Q: The target is the Vibrio transcriptional regulatory protein RstA, or a domain of it: MLDSKVSNGKTYQCQHNGVHHNDEELLLDKRTHSVVLNYLPNKKSVQLTSIQFKLLQTLTHHQDQVLSKPFLYETVLKREFTEHDRALDMHMSRMRKRLVHEGVPTDRIQTVHRQGYIFKRSDNQQKN

The starting design is an 82-residue minibinder: PDEAFDRLAAKYAPRSPALAEAFERYARRGLRGYLARVMERVDAASRSGEIEFDERMALYLLSFQPDFSPEDAARDVILEFQ

Co-folded model of the target and the binder:
Amino acid sequence: MLDSKVSNGKTYQCQHNGVHHNDEELLLDKRTHSVVLNYLPNKKSVQLTSIQFKLLQTLTHHQDQVLSKPFLYETVLKREFTEHDRALDMHMSRMRKRLVHEGVPTDRIQTVHRQGYIFKRSDNQQKN
Amino acid sequence: PDEAFDRLAAKYAPRSPALAEAFERYARRGLRGYLARVMERVDAASRSGEIEFDERMALYLLSFQPDFSPEDAARDVILEFQ
Repeated sequence: MLDSKVSNGKTYQCQHNGVHHNDEELLLDKRTHSVVLNYLPNKKSVQLTSIQFKLLQTLTHHQDQVLSKPFLYETVLKREFTEHDRALDMHMSRMRKRLVHEGVPTDRIQTVHRQGYIFKRSDNQQKN
Repeated sequence: PDEAFDRLAAKYAPRSPALAEAFERYARRGLRGYLARVMERVDAASRSGEIEFDERMALYLLSFQPDFSPEDAARDVILEFQ
């Protein structure tokens, strides 16, 4: 969980944009656990494992926010993080590798050393 | 359920320490039936040639929680190792 502060009003965190095509380059399909990659010159559909899909869904929902390992363990793997547990890093690495192989820029999912992972907005993204 | 678990453990646990740990962890959690259902499908896929055994499968087995169906868990392993 990122350090979200709820001070004296509405939480000002990641709002749903409510638009199924606004985020542009990655379109998640929960029905098939796949992601459509909308990069030129073509669209591609990439099948992910259930855990990889949940990781990507969680990261993209919190775009530009560092998600801690304890948060990702609780949210995706449904257990507490421990220092010797390598499952999260393994799933993240395999998901990233598969996406990069299909054309996703290497900087969209970054490791933040000793903290966790972040899904970054690409330089090519326009606002929505 | 225990018989299938014991047969699959005898076959797979010797293949790596991580697989042995996976079988032991599921047994301690009272989830013998769950892992047996997962591994029956993975074993069938291996015997048919759909996948080849890869000791890294243990990392996937150690990742699942009971809220995933054993069928979905097996599908994940098969997809990853096709």

What is the site like?

A: It combines the target's basic Lys78, Arg79, Arg86, Arg94 and Arg98 with nonpolar Ile51, Ala87 and Met90 and polar Thr49, Ser50, Gln52 and His91. All structures and binding changes here are computed, not measured. Each mutant is compared with the template, the best binder so far. The starting design has no reliable placement on the target.

Q: Would Arg15→Glu, Glu21→Arg, Arg56→Asp and Leu59→Trp tighten or loosen the grip on the target?

A: Tighten it, by prediction, and this mutant becomes the template. The binder now docks clearly. In its fourth helix, Asp56 forms a salt bridge with target Arg94 and touches Met90, while Trp59 lies against target Asp85, Arg86 and Ala87. Binder Glu15 and Arg21 make no lasting contact. An acid plausibly suits this basic surface better than arginine, though no single mutation can take the credit.

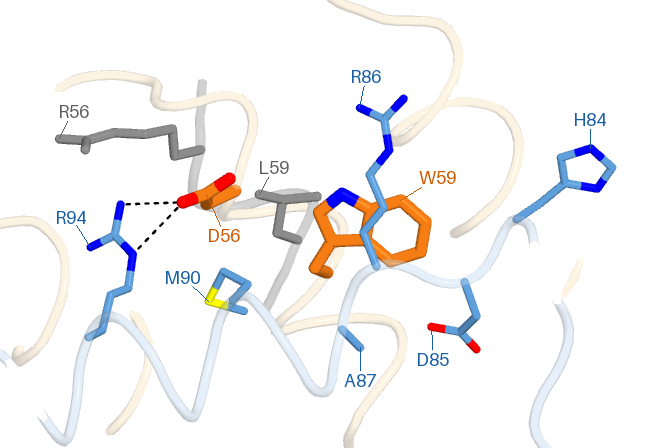
Leu59→Trp and Arg56→Asp, with old side chains gray, new ones orange, and target residues including Arg86, Met90 and Arg94 blue. Here and below, any dashes link polar atoms that lie close in one sampled model; the discussion ignores those that don't recur across predictions.

Q: Could Ser63→Phe, Gln65→Arg, Glu80→Ala and Phe81→Ser boost binding?

A: No, they are predicted to reduce it greatly, leaving no dependable pose. In the template, Ser63 hydrogen-bonds to target His91, and Gln65 to the backbone of target Leu77. Binder Glu80 pairs with target Arg94 and Arg98, and binder Phe81 leans on that same Arg94. Losing any of these could matter.

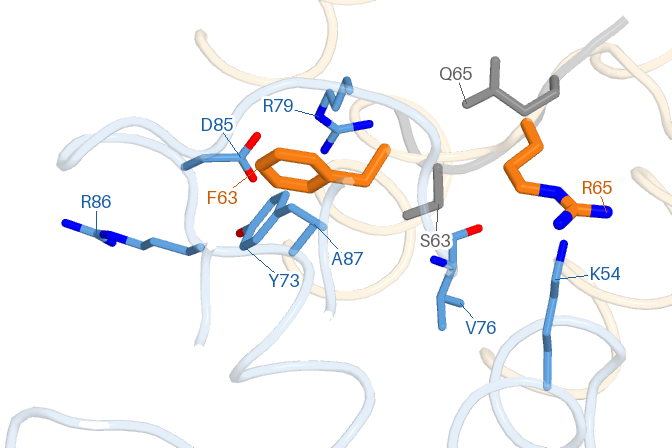
Ser63→Phe and Gln65→Arg overlaid on the template's pose, near target Tyr73, Arg79 and Asp85.

Q: Would you expect Ser63→Arg alone to destabilise the complex?

A: Yes, the modelled complex is much less stable. The fourth-helix serine fits against target Ile51 and His91, whereas the arginine mutant cannot be placed reliably. A long, positive side chain probably lacks room there.

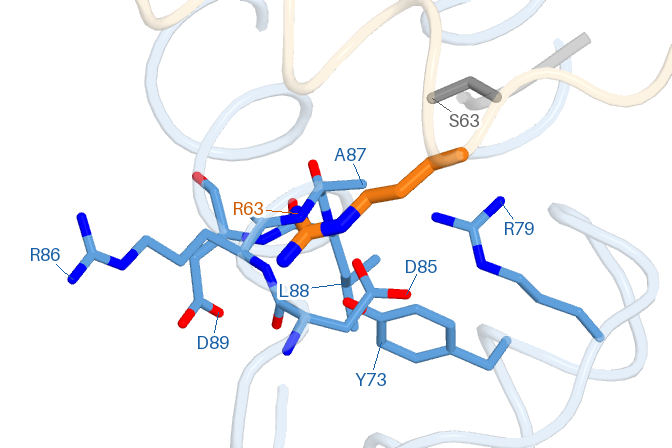
Ser63→Arg overlaid on the template's pose, near target Arg79, Asp85 and Ala87.

Q: Can Leu62→Tyr, Ser63→Tyr, Asp76→Tyr and Leu79→Asp be regarded as beneficial?

A: No, they are predicted to be very detrimental, and docking becomes uncertain. The backbone of binder Leu62 normally hydrogen-bonds to target Arg79, and binder Asp76 to target Ser50, while binder Leu79 only grazes the surface. The tyrosines may crowd these close polar contacts, along with that of Ser63.

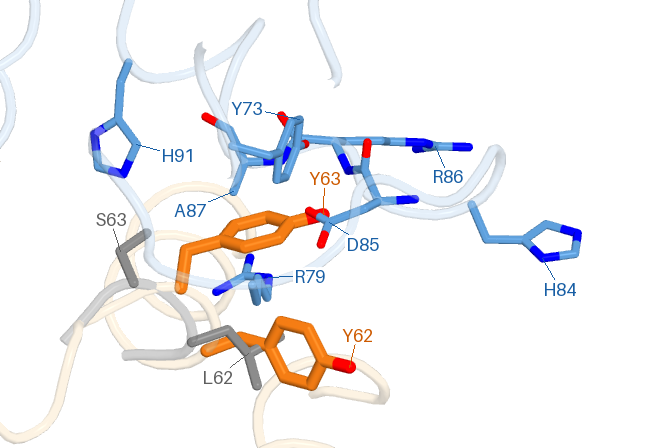
Ser63→Tyr and Leu62→Tyr overlaid on the template's pose, near target Arg79, His84 and His91.

Q: Predict the consequence of Tyr60→Leu, Gln65→Trp, Phe68→Val and Asp76→Tyr.

A: Far weaker engagement is expected, with no settled pose. Binder Tyr60 rests on target Thr49, Met90, His91 and Arg94 and hydrogen-bonds to Gln52, while the binder's loop residue Phe68 covers target Ser50 and Ile51. Removing both rings may leave gaps, and the hydrogen bonds of binder Gln65 and Asp76 are also at stake.

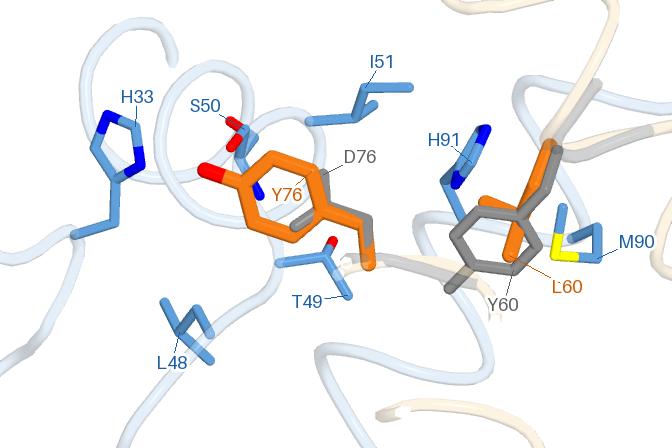
Tyr60→Leu and Asp76→Tyr overlaid on the template's pose, near target Thr49, Ser50 and His91.

Q: Would Tyr60→Arg, Phe68→Arg, Leu79→Asp and Phe81→Tyr tighten or loosen the grip?

A: Loosen it sharply, the prediction says, and no clear docking remains. Two aromatic packing residues become positive charges facing an already basic site, a plausible cause that this combination cannot isolate.

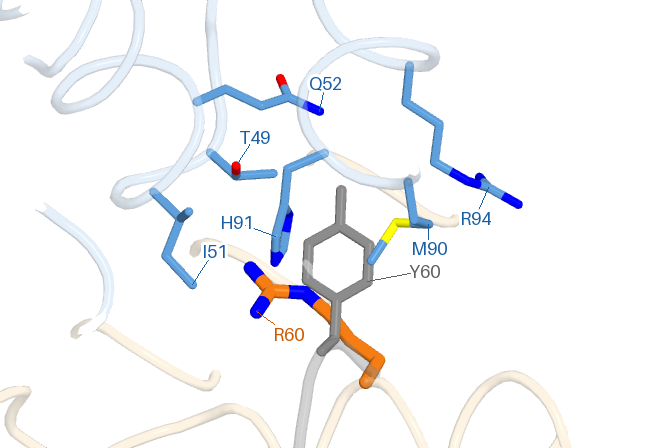
Tyr60→Arg overlaid on the template's pose, near target Met90, His91 and Arg94.

Q: Could Arg7→Glu, Trp59→Asp, Leu61→Ile and Ser63→Tyr boost binding?

A: No, they are expected to reduce it, and the placement turns doubtful. Binder Arg7 and Leu61 have no regular target partners, so suspicion falls on losing the Trp59 ring and enlarging Ser63.

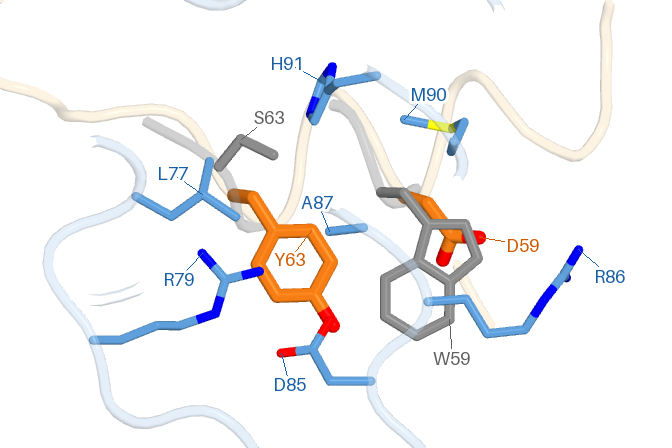
Ser63→Tyr and Trp59→Asp near target Asp85, Arg86, Ala87 and His91.

Q: Would you expect Ala9→Leu, Glu24→Asp, Ser46→Leu and Asp56→Ala to destabilise the complex?

A: Yes, it is predicted to be severely destabilised, without a trustworthy pose. Of these residues, only Asp56 consistently touches the target. Alanine cannot keep its salt bridge to target Arg94, making that the likeliest explanation.

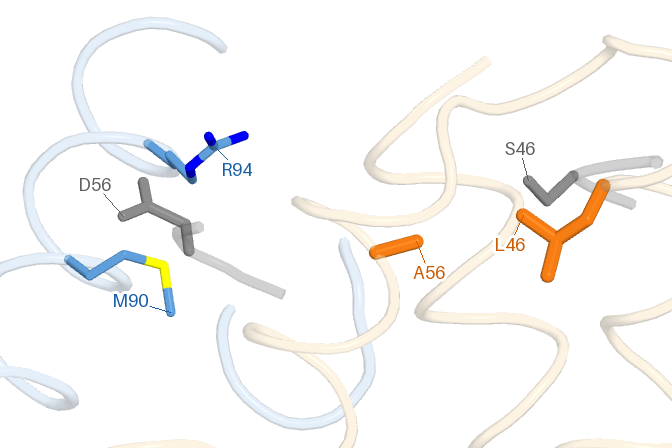
Asp56→Ala and Ser46→Leu overlaid on the template's pose, with target Met90 and Arg94.

Q: Are Pro17→Glu, Ser63→Tyr, Gln65→Ala and Leu79→Ile beneficial for engagement?

A: No, they are computed to be highly detrimental, and the binder finds no definite position. A ring again replaces the small Ser63, and alanine removes the loop side chain that reaches target Leu77 and Lys78. Either may contribute.

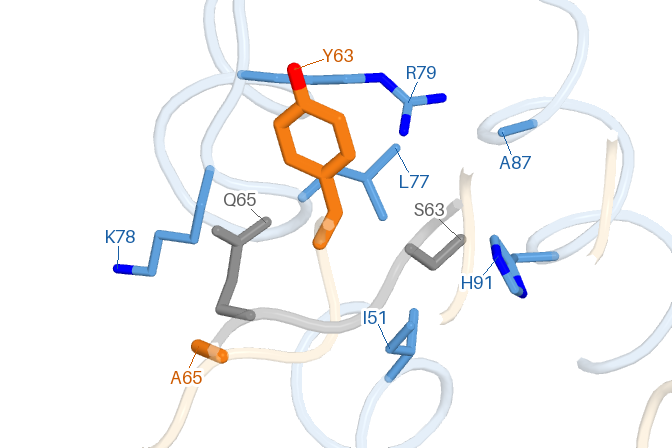
Ser63→Tyr and Gln65→Ala near target Leu77, Lys78 and His91.

Q: Predict the consequence of Trp59→Phe.

A: The prediction is weaker engagement. Phenylalanine touches target Met90 instead of Asp85, Arg86 and Ala87, and binder Ser63 parts from target Ile51. The smaller ring apparently cannot cover the same patch.

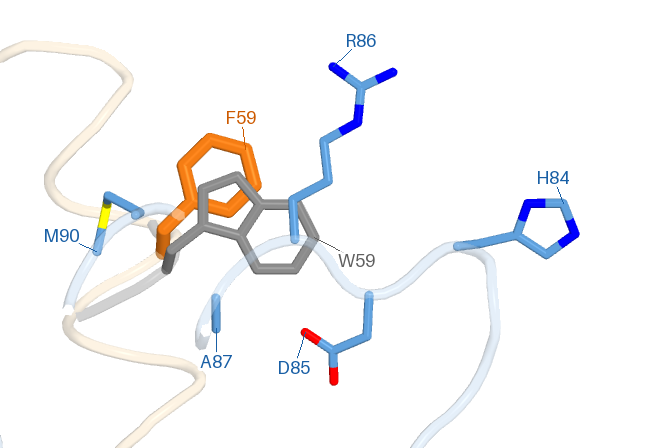
Trp59→Phe near target Asp85, Arg86, Ala87 and Met90.

Q: Would Tyr60→Met, Ser63→Phe, Leu79→Asn and Glu80→Gln tighten or loosen the grip?

A: Loosen it greatly, as modelled, with no convincing pose. Glutamine resembles the fifth helix's Glu80 in shape but lacks the charge to pair with target Arg94 and Arg98. The lost ring at binder position 60 and added bulk at 63 could equally be responsible.

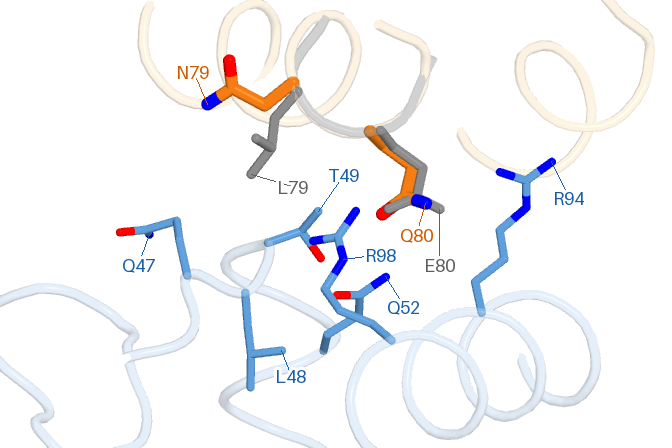
Glu80→Gln and Leu79→Asn overlaid on the template's pose, near target Gln52, Arg94 and Arg98.

Q: Could Asp2→Glu, Arg28→Glu, Asp43→Gln and Ser46→Leu boost binding?

A: Yes, the predicted boost is large, and this mutant becomes the template. None of the four holds a target contact before or after. Elsewhere, binder Ala18 meets target His84, binder Arg29 hydrogen-bonds to the backbone of target Lys78, and binder Asp56 adds a salt bridge to target Arg86. Binder Arg25 no longer sits near the like-charged target Arg79, though binder Ser63 loses target Ile51. The benefit seems indirect, perhaps through helix packing or overall charge.

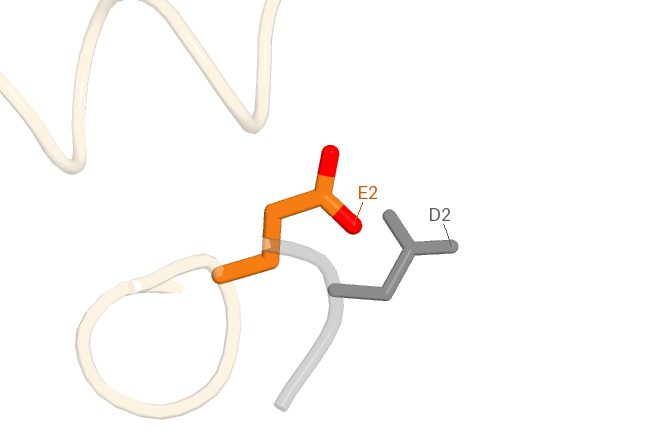
Asp2→Glu, with the old binder overlaid on the new pose and no target residue close enough to draw.

Q: Would you expect Arg29→Pro to destabilise the complex?

A: No, computed stability stays about the same, so the template stands. This second-helix position loses its bond to target Lys78. Binder Asp56 and Glu80 also lose target Arg86 and Thr49 respectively, and binder Arg25 approaches target Arg79 again. The contacts don't explain why this costs so little.

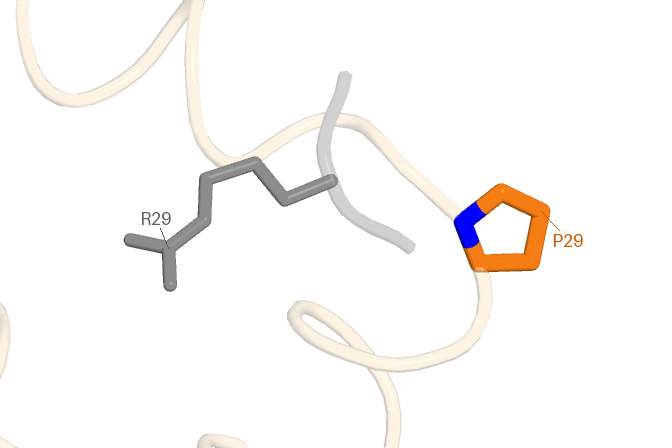
Arg29→Pro, with the old binder overlaid on the new pose and no target residue close enough to draw.

Q: Can Arg29→Asp be regarded as beneficial?

A: No, it is predicted to be inconsequential and is not kept. The bond to target Lys78 and the bridge from binder Asp56 to target Arg86 disappear again, suggesting that both are dispensable.

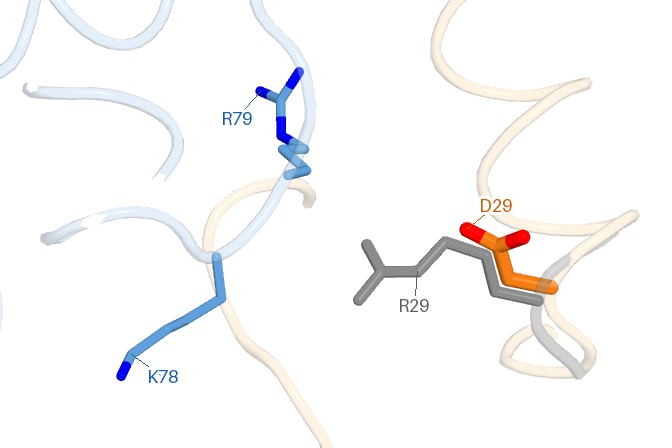
Arg29→Asp near target Lys78 and Arg79.

Q: Predict the consequence of Ala9→Leu alone.

A: Stronger engagement is expected, and this is the new template. Neither side chain in the first helix keeps contact with the target, so the interface offers no explanation. With Leu9 and Leu46 both accepted, Asp56→Ala looks more suspect in the earlier mutant that shared them.

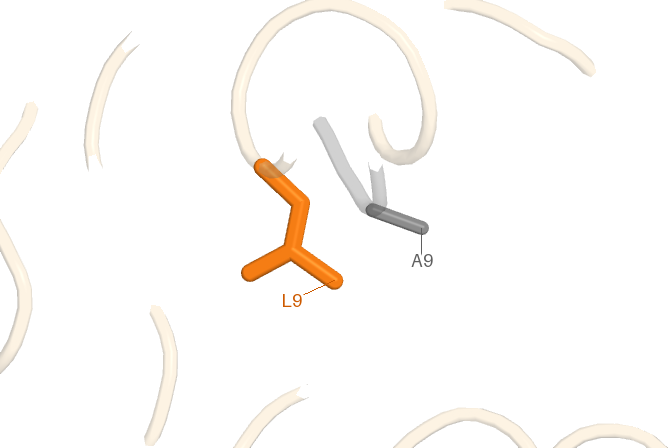
Ala9→Leu, with no target residue close enough to draw.

Q: Would Trp59→Tyr tighten or loosen the grip?

A: Loosen it, by prediction. Tyrosine still meets target Asp85, Arg86 and Ala87, and binder Ser63 regains target Ile51, so the partners alone don't account for the drop. Tryptophan's broader ring may cover them better.

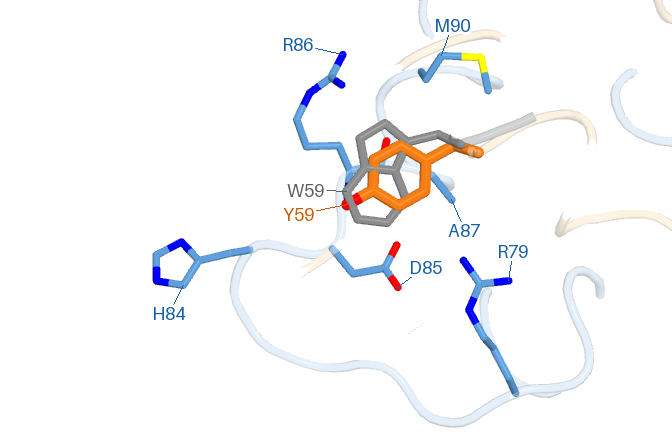
Trp59→Tyr near target Asp85, Arg86 and Ala87.

Q: Could Trp59→Asp alone boost binding?

A: No, predicted binding falls steeply. Aspartate leaves tryptophan's patch and only brushes target Met90. The binder shifts: its Ser63 and Gln65 reach target Arg79 and its Tyr60 trades target Thr49 for Arg94, while its Ala18 and Asp56 lose target His84 and Met90 respectively. The large ring seems to hold the binder in register.

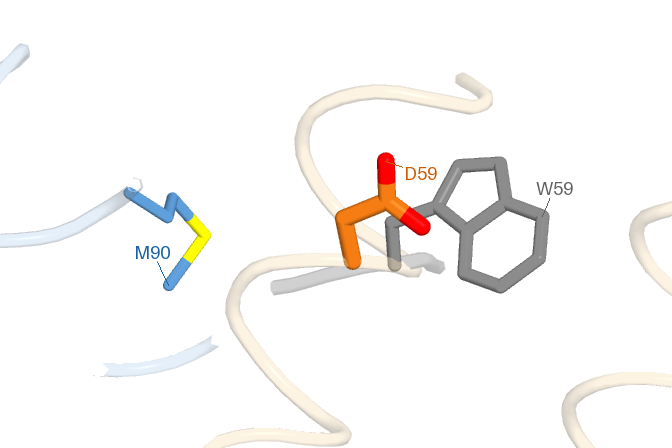
Trp59→Asp near target Met90, with the old binder overlaid on the new pose.

Q: Which design is best overall?

A: The one carrying Asp2→Glu, Ala9→Leu, Arg15→Glu, Glu21→Arg, Arg28→Glu, Asp43→Gln, Ser46→Leu, Arg56→Asp and Leu59→Trp. It has a confidently modelled interface and is predicted to bind far better than the start: PEEAFDRLLAKYAPESPALARAFERYAERGLRGYLARVMERVQAALRSGEIEFDEDMAWYLLSFQPDFSPEDAARDVILEFQ

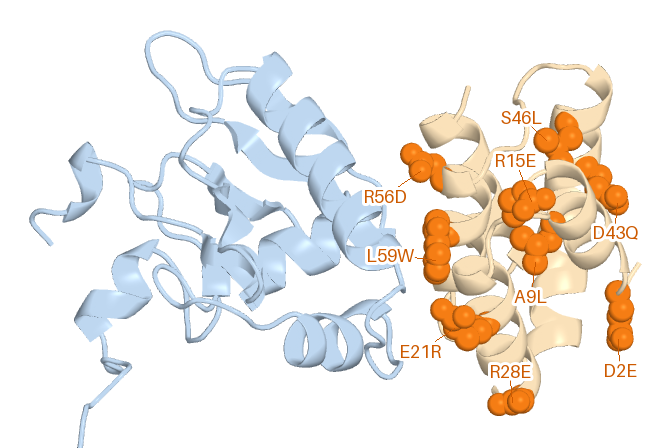
The final complex, with the target pale blue, the binder pale orange, and side chains that differ from the start as orange spheres.

Q: What does this target want from a binder?

A: The predictions favor acids facing its arginines and aromatic rings alongside. Binder Asp56 and Glu80 share target Arg94, with Glu80 also reaching target Arg98 and Gln52. Binder position 59 prefers tryptophan over phenylalanine, tyrosine or aspartate, and position 63 suits a small serine bonded to target His91. Single mutations support those two preferences.

Evidence from combined mutations also favors keeping the binder's Tyr60, Phe68 and Phe81 for packing, and Gln65 and Asp76 for hydrogen bonds. Its Phe64 covers target Ile51 but is untested. Binder position 29 is tolerant, and changes away from the interface, such as Leu9, can improve predicted binding. The predictions argue against adding bulk at 63, shrinking the ring at 59, or removing the acids at 56 and 80.